User: Which surface of the Bacteroidota protein annotated as Bacteriocin-protection, YdeI or OmpD-Associated does this minibinder cover?

Target: MDYIVKNEKLVIQHIPGNGAWTYQLIIPNTKDIKGKWGELKVSGTIDDYEIKHKNLGPMKNSDKKMALNSDIRKSINKSGGDVVSVTLFLEKQNKINDTDEILECFRDAEVLEIFDKIDKSEQKLILMNIKKVATEDQKTEKILKAIVKLEKLKT

Starting binder: SAEEYFEEFLSAPSPLSLLRALNRLRREGLEEEARAFARYVGEQLGIDFEDQPSFPAIQRRALASQ

Modelled complex:
């Protein structure tokens, strides 16, 4: 098990400006860990809360960060400025994307209904073009292009 | 809420989760919040996007909405 941090005392950061939008931990000594968006998954604990399959953000020239959502903060009864004990290790890489995730992206963009109405062969082609690319960035770009195409059909 | 979508992104930051958060904000009529968040992510998080062209495309879409 390759620990990034083990029983490390860290202060919960609250990013000023937009207020309650972000609560984060800065994970020390992670500046040089390589990985792209969606590829740096960690597990471990924050105080007594179990962390599974959380992403570290890929930071340019700085230590990586991990967001603390409201469920975590409520469970440990802590917020910005509080100290937590953190144990994290890197997981094996996981790249699963499936049809349901793509369709939820279309729902978010309000194009799922029009997608369901286009020809079935075109639906399959759109999904295949998204699924066949190797990286999350390429997949996201294809999803965005599909959304823009579908938005034009709504008008 | 805007805070909920931003916290969801920050728990698992990726180009895809950014796209989803911004689209959810726009769907709920929170376009100013979406523009503010799109500006915030690139500058405050220090994320390197040189080999991730989806981010500038996502950001341009969010900032272009009126």
């Amino acid at each position: 098990m390759d620990y990034i941090v083990k029983n490390e005392k860290l202060v919960i950061q609250h990013i000023p400006g937009n207020g309650a939008w972000t609560y984060q931990l800065i994970i020390p000594n992670t500046k040089d860990i390589k990985g792209k968006w969606g590829e740096l998954k960690v597990s471990g604990t924050i105080d007594d809360y179990e962390i599974k399959h959380k992403n570290l953000g890929p930071m340019k020239n700085s230590d990586k960060k991990m967001a603390l959502n409201s469920d975590i903060r409520k469970s440990i009864n802590k917020s910005g400025g509080d100290v937590v004990s953190v144990t994290l290790f890197l997981e094996k890489q996981n790249k699963i994307n499936d049809t349901d995730e793509i369709l939820e992206c279309f729902r978010d963009a309000e194009v799922l209904e029009i997608f369901d109405k286009i020809d079935k062969s075109e639906q399959k082609l759109i999904l295949m073009n998204i699924k066949k690319v190797a990286t999350e960035d390429q997949k996201t770009e294809k999803i965005l292009k599909a959304i823009v195409k579908l938005e034009k059909l709504k008008t | 809420s805007a805070e909920e979508y931003f916290e969801e992104f920050l728990s698992a930051p990726s180009p895809l989760s950014l796209l989803r958060a911004l689209n959810r904000l726009r769907r709920e009529g929170l376009e100013e919040e979406a523009r503010a968040f799109a500006r915030y992510v690139g500058e405050q998080l220090g994320i390197d996007f040189e080999d991730q062209p989806s981010f500038p495309a996502i950001q341009r879409r969010a900032l272009a909405s009126q």

Reply: It covers the target's helical face around C105, D108, D137 and T140, plus a neighboring patch containing W21, W37 and N55. The binder's second and fourth helices meet the helical face, while its first helix and loops reach the patch. All structures and outcomes here come from computation, with no experiment behind them.

User: The first step makes two binder substitutions, P56->R in helix 4 and S65->G near the C-terminus. What happens?

Reply: The modelled interface improves, and this becomes the template, the best design so far. Neither position holds a steady target contact, before or after. Elsewhere, the binder's D51 gains a backbone hydrogen bond to target K36, while its F9 and P15 leave target W37. Removing a helical proline may help, but the two substitutions cannot be separated.

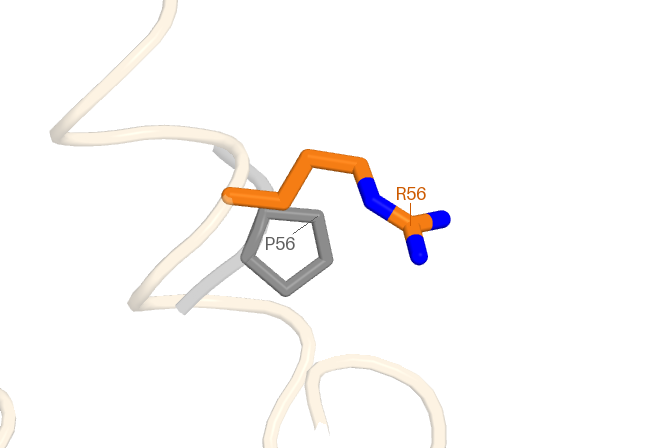
P56->R, old side chain gray and new orange, with no target residue (blue in other close-ups) near enough to draw. The close-ups each come from a single predicted structure, whose polar contacts are dashed; some don't hold up in repeat predictions, and the text doesn't count them.

User: What about P13->S, in the loop before helix 2?

Reply: The modelled interface deteriorates sharply. The proline rests against target W37 and hydrogen-bonds through its backbone to target N55. With serine, the binder cannot be placed reliably, perhaps because the ring supplies both loop rigidity and a nonpolar surface for tryptophan.

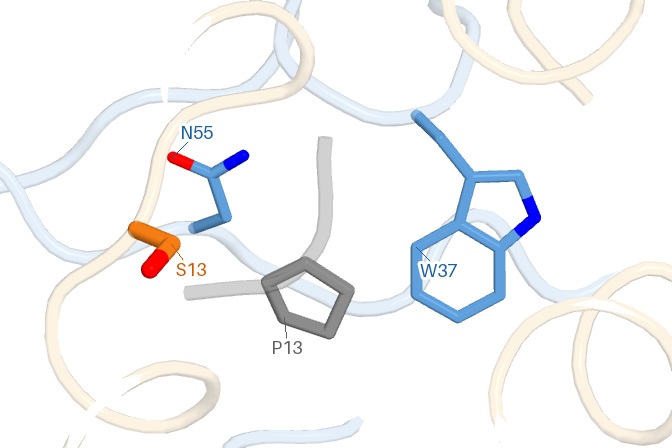
P13->S overlaid on the template's pose, beside target W37 and N55.

User: And Y40->F in helix 3, with P53->N in helix 4?

Reply: The pair makes the modelled interface deteriorate. F40 reaches target W21, where tyrosine has no steady contact, and N53 forms a backbone hydrogen bond to target D137, which proline only grazes. However, binder S14, L19 and Q52 lose their respective contacts with target E136, T140 and D137. Those losses may outweigh the gains.

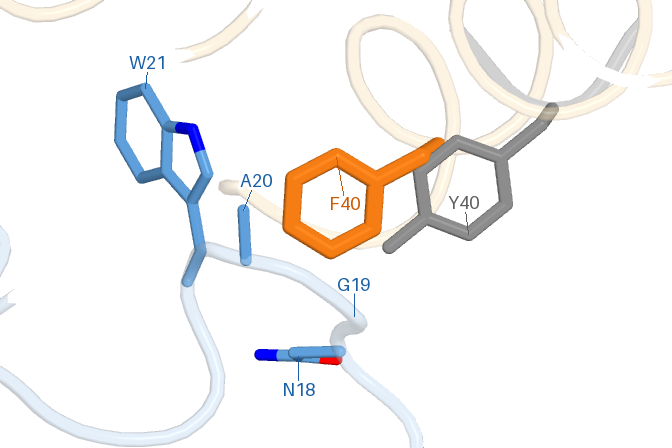
Y40->F near target N18, G19, A20 and W21.

User: How does L16->F, in helix 2, fare?

Reply: There is a large deterioration in the modelled interface. Leucine sits against target E101 and C105, with a backbone hydrogen bond to T140. Phenylalanine keeps C105 and reaches I96, E136 and I143, but loses E101 and that bond. Binder D51 also releases target K36. The larger ring plausibly changes how the helix seats.

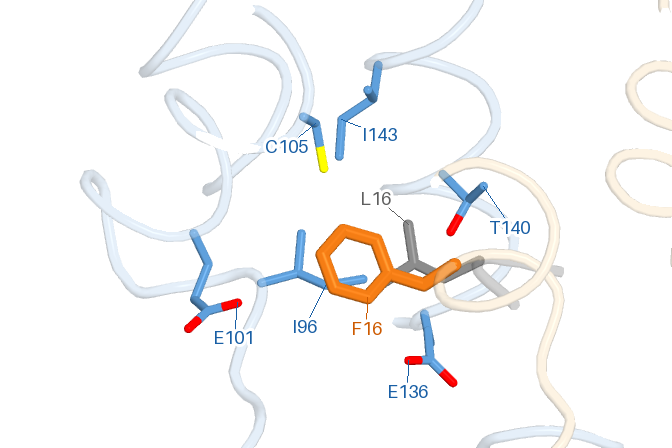
L16->F among target I96, E101, C105, E136, T140 and I143.

User: Suppose R27->K in helix 2 comes with I58->F in helix 4?

Reply: The modelled interface deteriorates badly, leaving no dependable pose. R27 makes a salt bridge with target D108, hydrogen-bonds to the R107 backbone and lies against E110. Lysine keeps the charge but offers fewer hydrogen-bonding directions. I58 just brushes target T140 and L144, where a ring might crowd. Either substitution could be responsible.

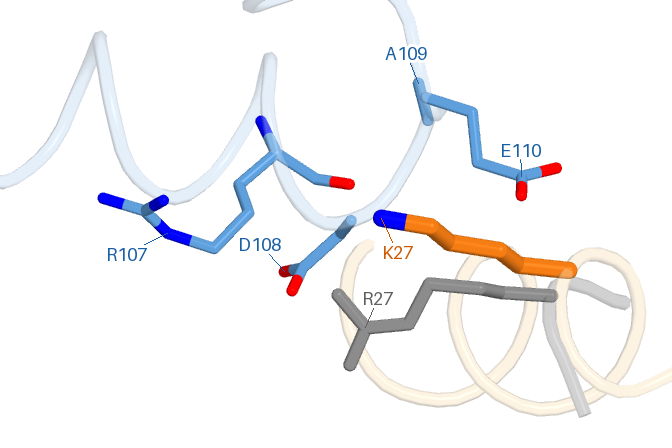
R27->K superimposed on the template's pose, with target R107, D108, A109 and E110.

User: What does L18->F do in helix 2?

Reply: It improves the modelled interface and joins the template. Neither side chain steadily touches the target, but binder P15 now meets target D137, and binder L19 meets target I143. The ring may act indirectly, by adjusting the binder's own packing.

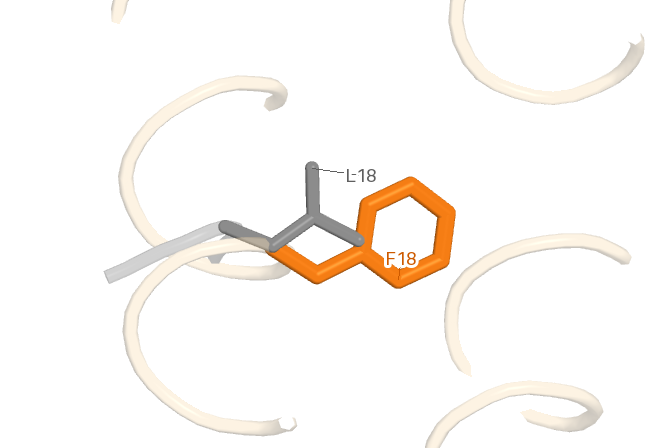
L18->F, with no target residue close enough to show.

User: Next, L45->R in helix 3 together with A64->S in helix 4?

Reply: The modelled interface deteriorates. Both positions lack steady target contacts in either form. Binder R20 gains a salt bridge with target E104, and binder D48 touches target K60, but the new P15 and L19 contacts disappear.

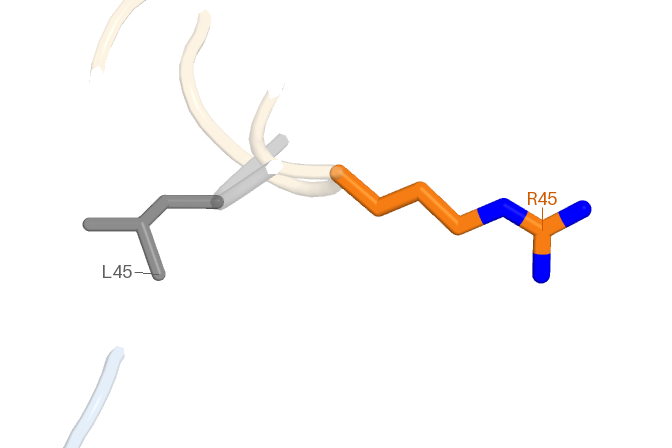
L45->R, with the old binder laid onto the new pose and no target residue within drawing range.

User: And L45->R alone?

Reply: That too deteriorates the modelled interface, so A64->S is not needed for a setback. Arginine finds no steady partner, the same P15 and L19 contacts go, and binder A12 loses its backbone hydrogen bond to target N55. Leucine may provide nonpolar support that a charged side chain cannot.

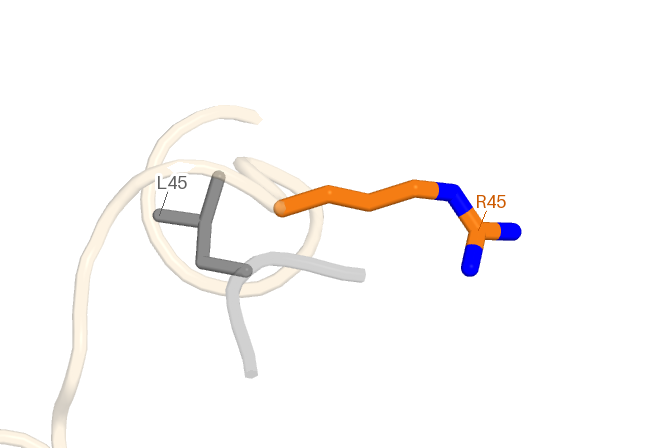
L45->R, with no target residue near enough to appear.

User: What follows from R60->I in helix 4?

Reply: A steep deterioration of the modelled interface. Neither residue steadily contacts the target. Binder P53 settles against target D137, while P15 and L19 again lose target D137 and I143. These small changes do not explain so large an effect.

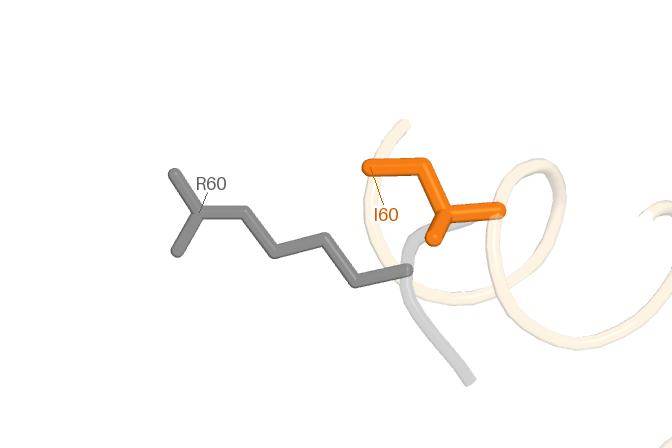
R60->I, with no target residue close enough to draw.

User: How about S14->Y, just before helix 2, combined with I58->F?

Reply: The modelled interface deteriorates greatly, and the binder's placement becomes uncertain. S14 hydrogen-bonds to target E136, and tyrosine may be too long to do so. I58->F again enlarges a residue skimming target T140 and L144. It appears in two such setbacks, but never alone.

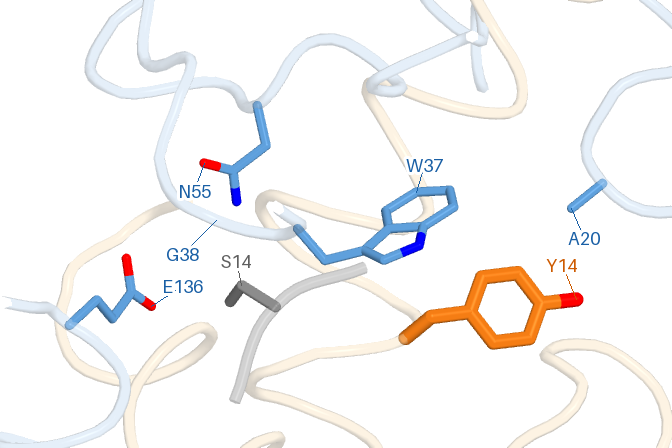
S14->Y laid onto the template's pose, near target A20, W37, G38, N55 and E136.

User: What if R20->Q in helix 2 accompanies D51->Q in the loop before helix 4?

Reply: Together they cause a major deterioration of the modelled interface, with no trustworthy pose. R20 lies against target C105 and forms a salt bridge with D108, while binder D51 touches target K36. Each glutamine removes a charge complementary to its target neighbor, so both are plausible causes.

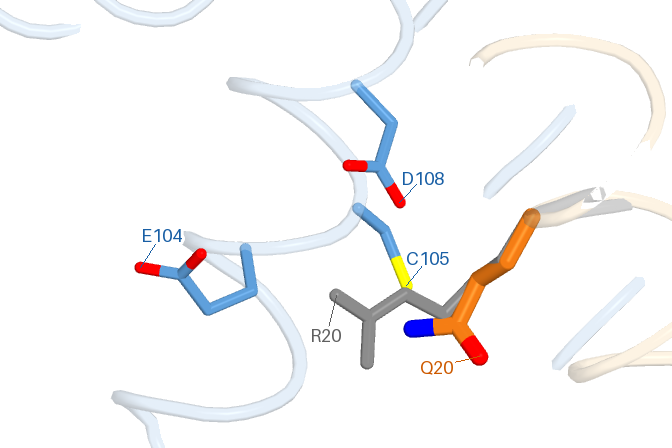
R20->Q overlaid on the template's pose, facing target E104, C105 and D108.

User: And R24->M in helix 2, with A57->T in helix 4?

Reply: Here the modelled interface deteriorates severely, and no clear pose emerges. Methionine cannot reproduce R24's salt bridge to target D108. Threonine adds a branched side chain, less suited to helices, where alanine lightly touches target L144. Their shares are unknown.

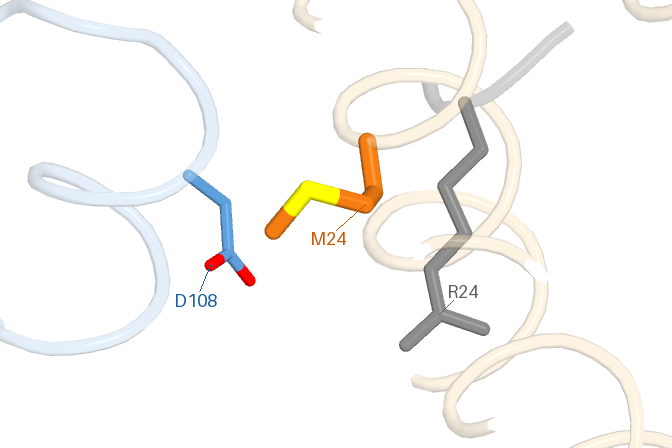
R24->M beside target D108.

User: What happens with R20->L and R24->Y together?

Reply: The modelled interface deteriorates drastically, again without a reliable pose. Both arginines form salt bridges with target D108, and neither replacement is charged. This suggests that nonpolar or aromatic bulk is a poor substitute for positive charge on this acidic patch.

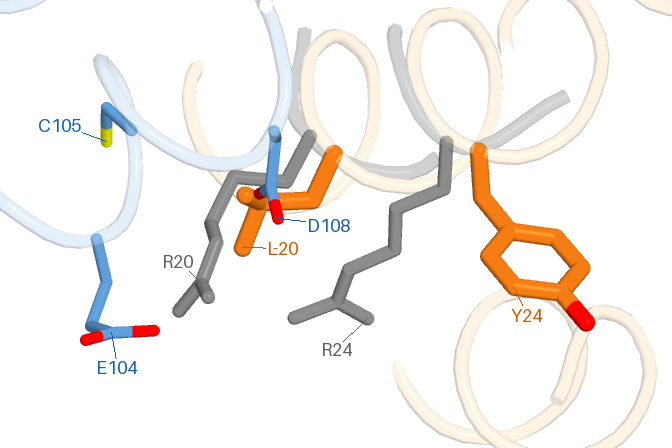
R20->L and R24->Y superimposed on the template's pose, with target E104, C105 and D108.

User: How do A12->S, in the loop after helix 1, and R26->H, in helix 2, turn out?

Reply: The modelled interface improves, and both enter the template. Alanine touches target N55 and bonds to it through the backbone. Serine, with its added hydroxyl, hydrogen-bonds to both the backbone and side chain of N55 and touches K54. H26 gives up arginine's marginal contact with target E151. Binder S11, P15 and L19 gain target N69, W37 and L144, respectively, while the latter two lose D137 and I143. Serine is the likelier contributor, though its effect is not isolated.

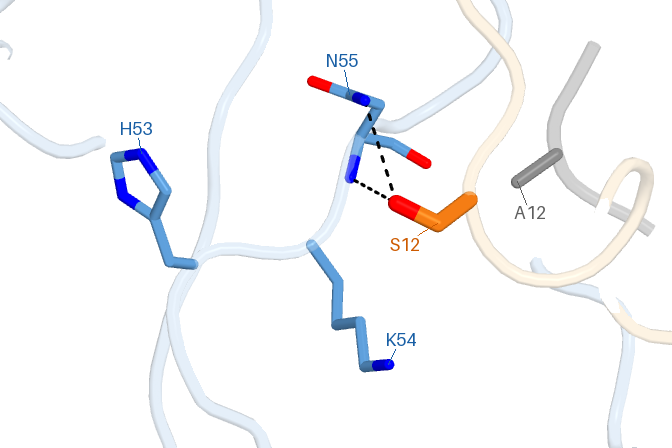
A12->S alongside target H53, K54 and N55.

User: What does R60->I do on this template?

Reply: The modelled interface again deteriorates heavily, this time with no credible pose. R60 still has no steady target contact, so contacts give no explanation. Isoleucine might destabilize helix 4, or the lost charge might matter at a distance.

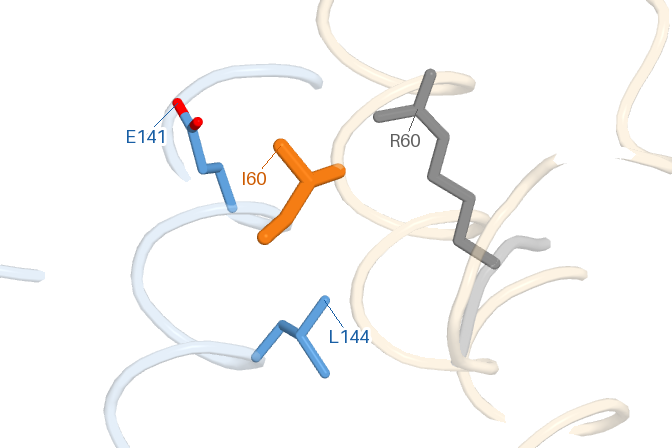
R60->I laid onto the template's pose, near target E141 and L144.

User: And L45->R on this template?

Reply: It brings a large deterioration in the modelled interface. L45 now rests against target W37, and arginine loses that contact. The pose shifts: binder G46 and D48 hydrogen-bond to the backbone of target K60, while binder S11 leaves target N69, and S12 loses target K54 and its bond to the N55 backbone. Leucine's direct contact may explain the higher cost here.

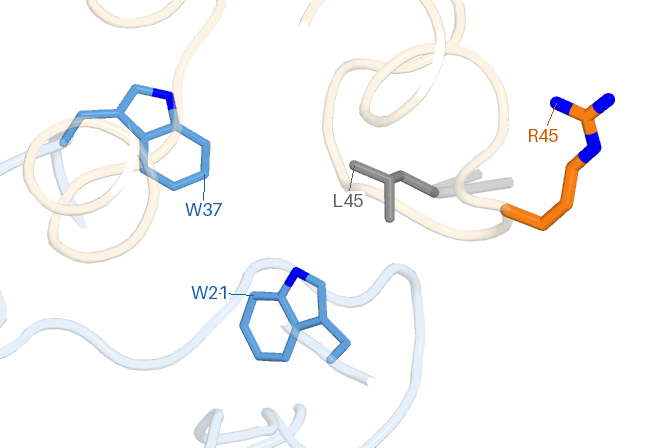
L45->R next to target W21 and W37.

User: Which design is best overall?

Reply: The template carrying P56->R, S65->G, L18->F, A12->S and R26->H. Its modelled interface is confidently predicted and greatly improved over the start.

Final binder: SAEEYFEEFLSSPSPLSFLRALNRLHREGLEEEARAFARYVGEQLGIDFEDQPSFRAIQRRALAGQ

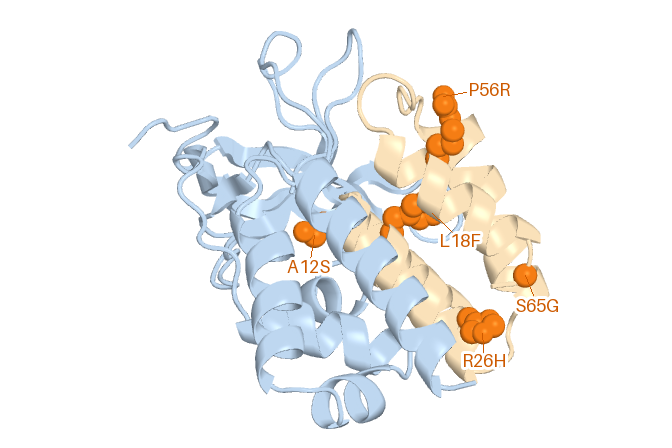
The final complex, target pale blue and binder pale orange, with side chains that differ from the start as orange spheres.

User: What does this target want from a binder?

Reply: The predictions favor arginines at binder positions 20, 24 and 27 around target D108, although none is tested singly. They favor leucine over phenylalanine at 16, against target C105, and nonpolar cover for target W37, particularly from P13 and L45, joined by P15, I47 and F55.

Small polar residues appear to suit the hydrogen-bonding sites: binder S12 at target N55, and the untested S54 at target D137. Binder D51 and R61 add salt bridges to target K36 and E151. Away from direct contact, the predictions prefer F18 and R60.

They argue against serine at binder position 13, arginine at 45, isoleucine at 60 and neutralizing the arginine cluster. Bulky rings at 14 and 58 are also suspect, though that evidence comes only from paired substitutions.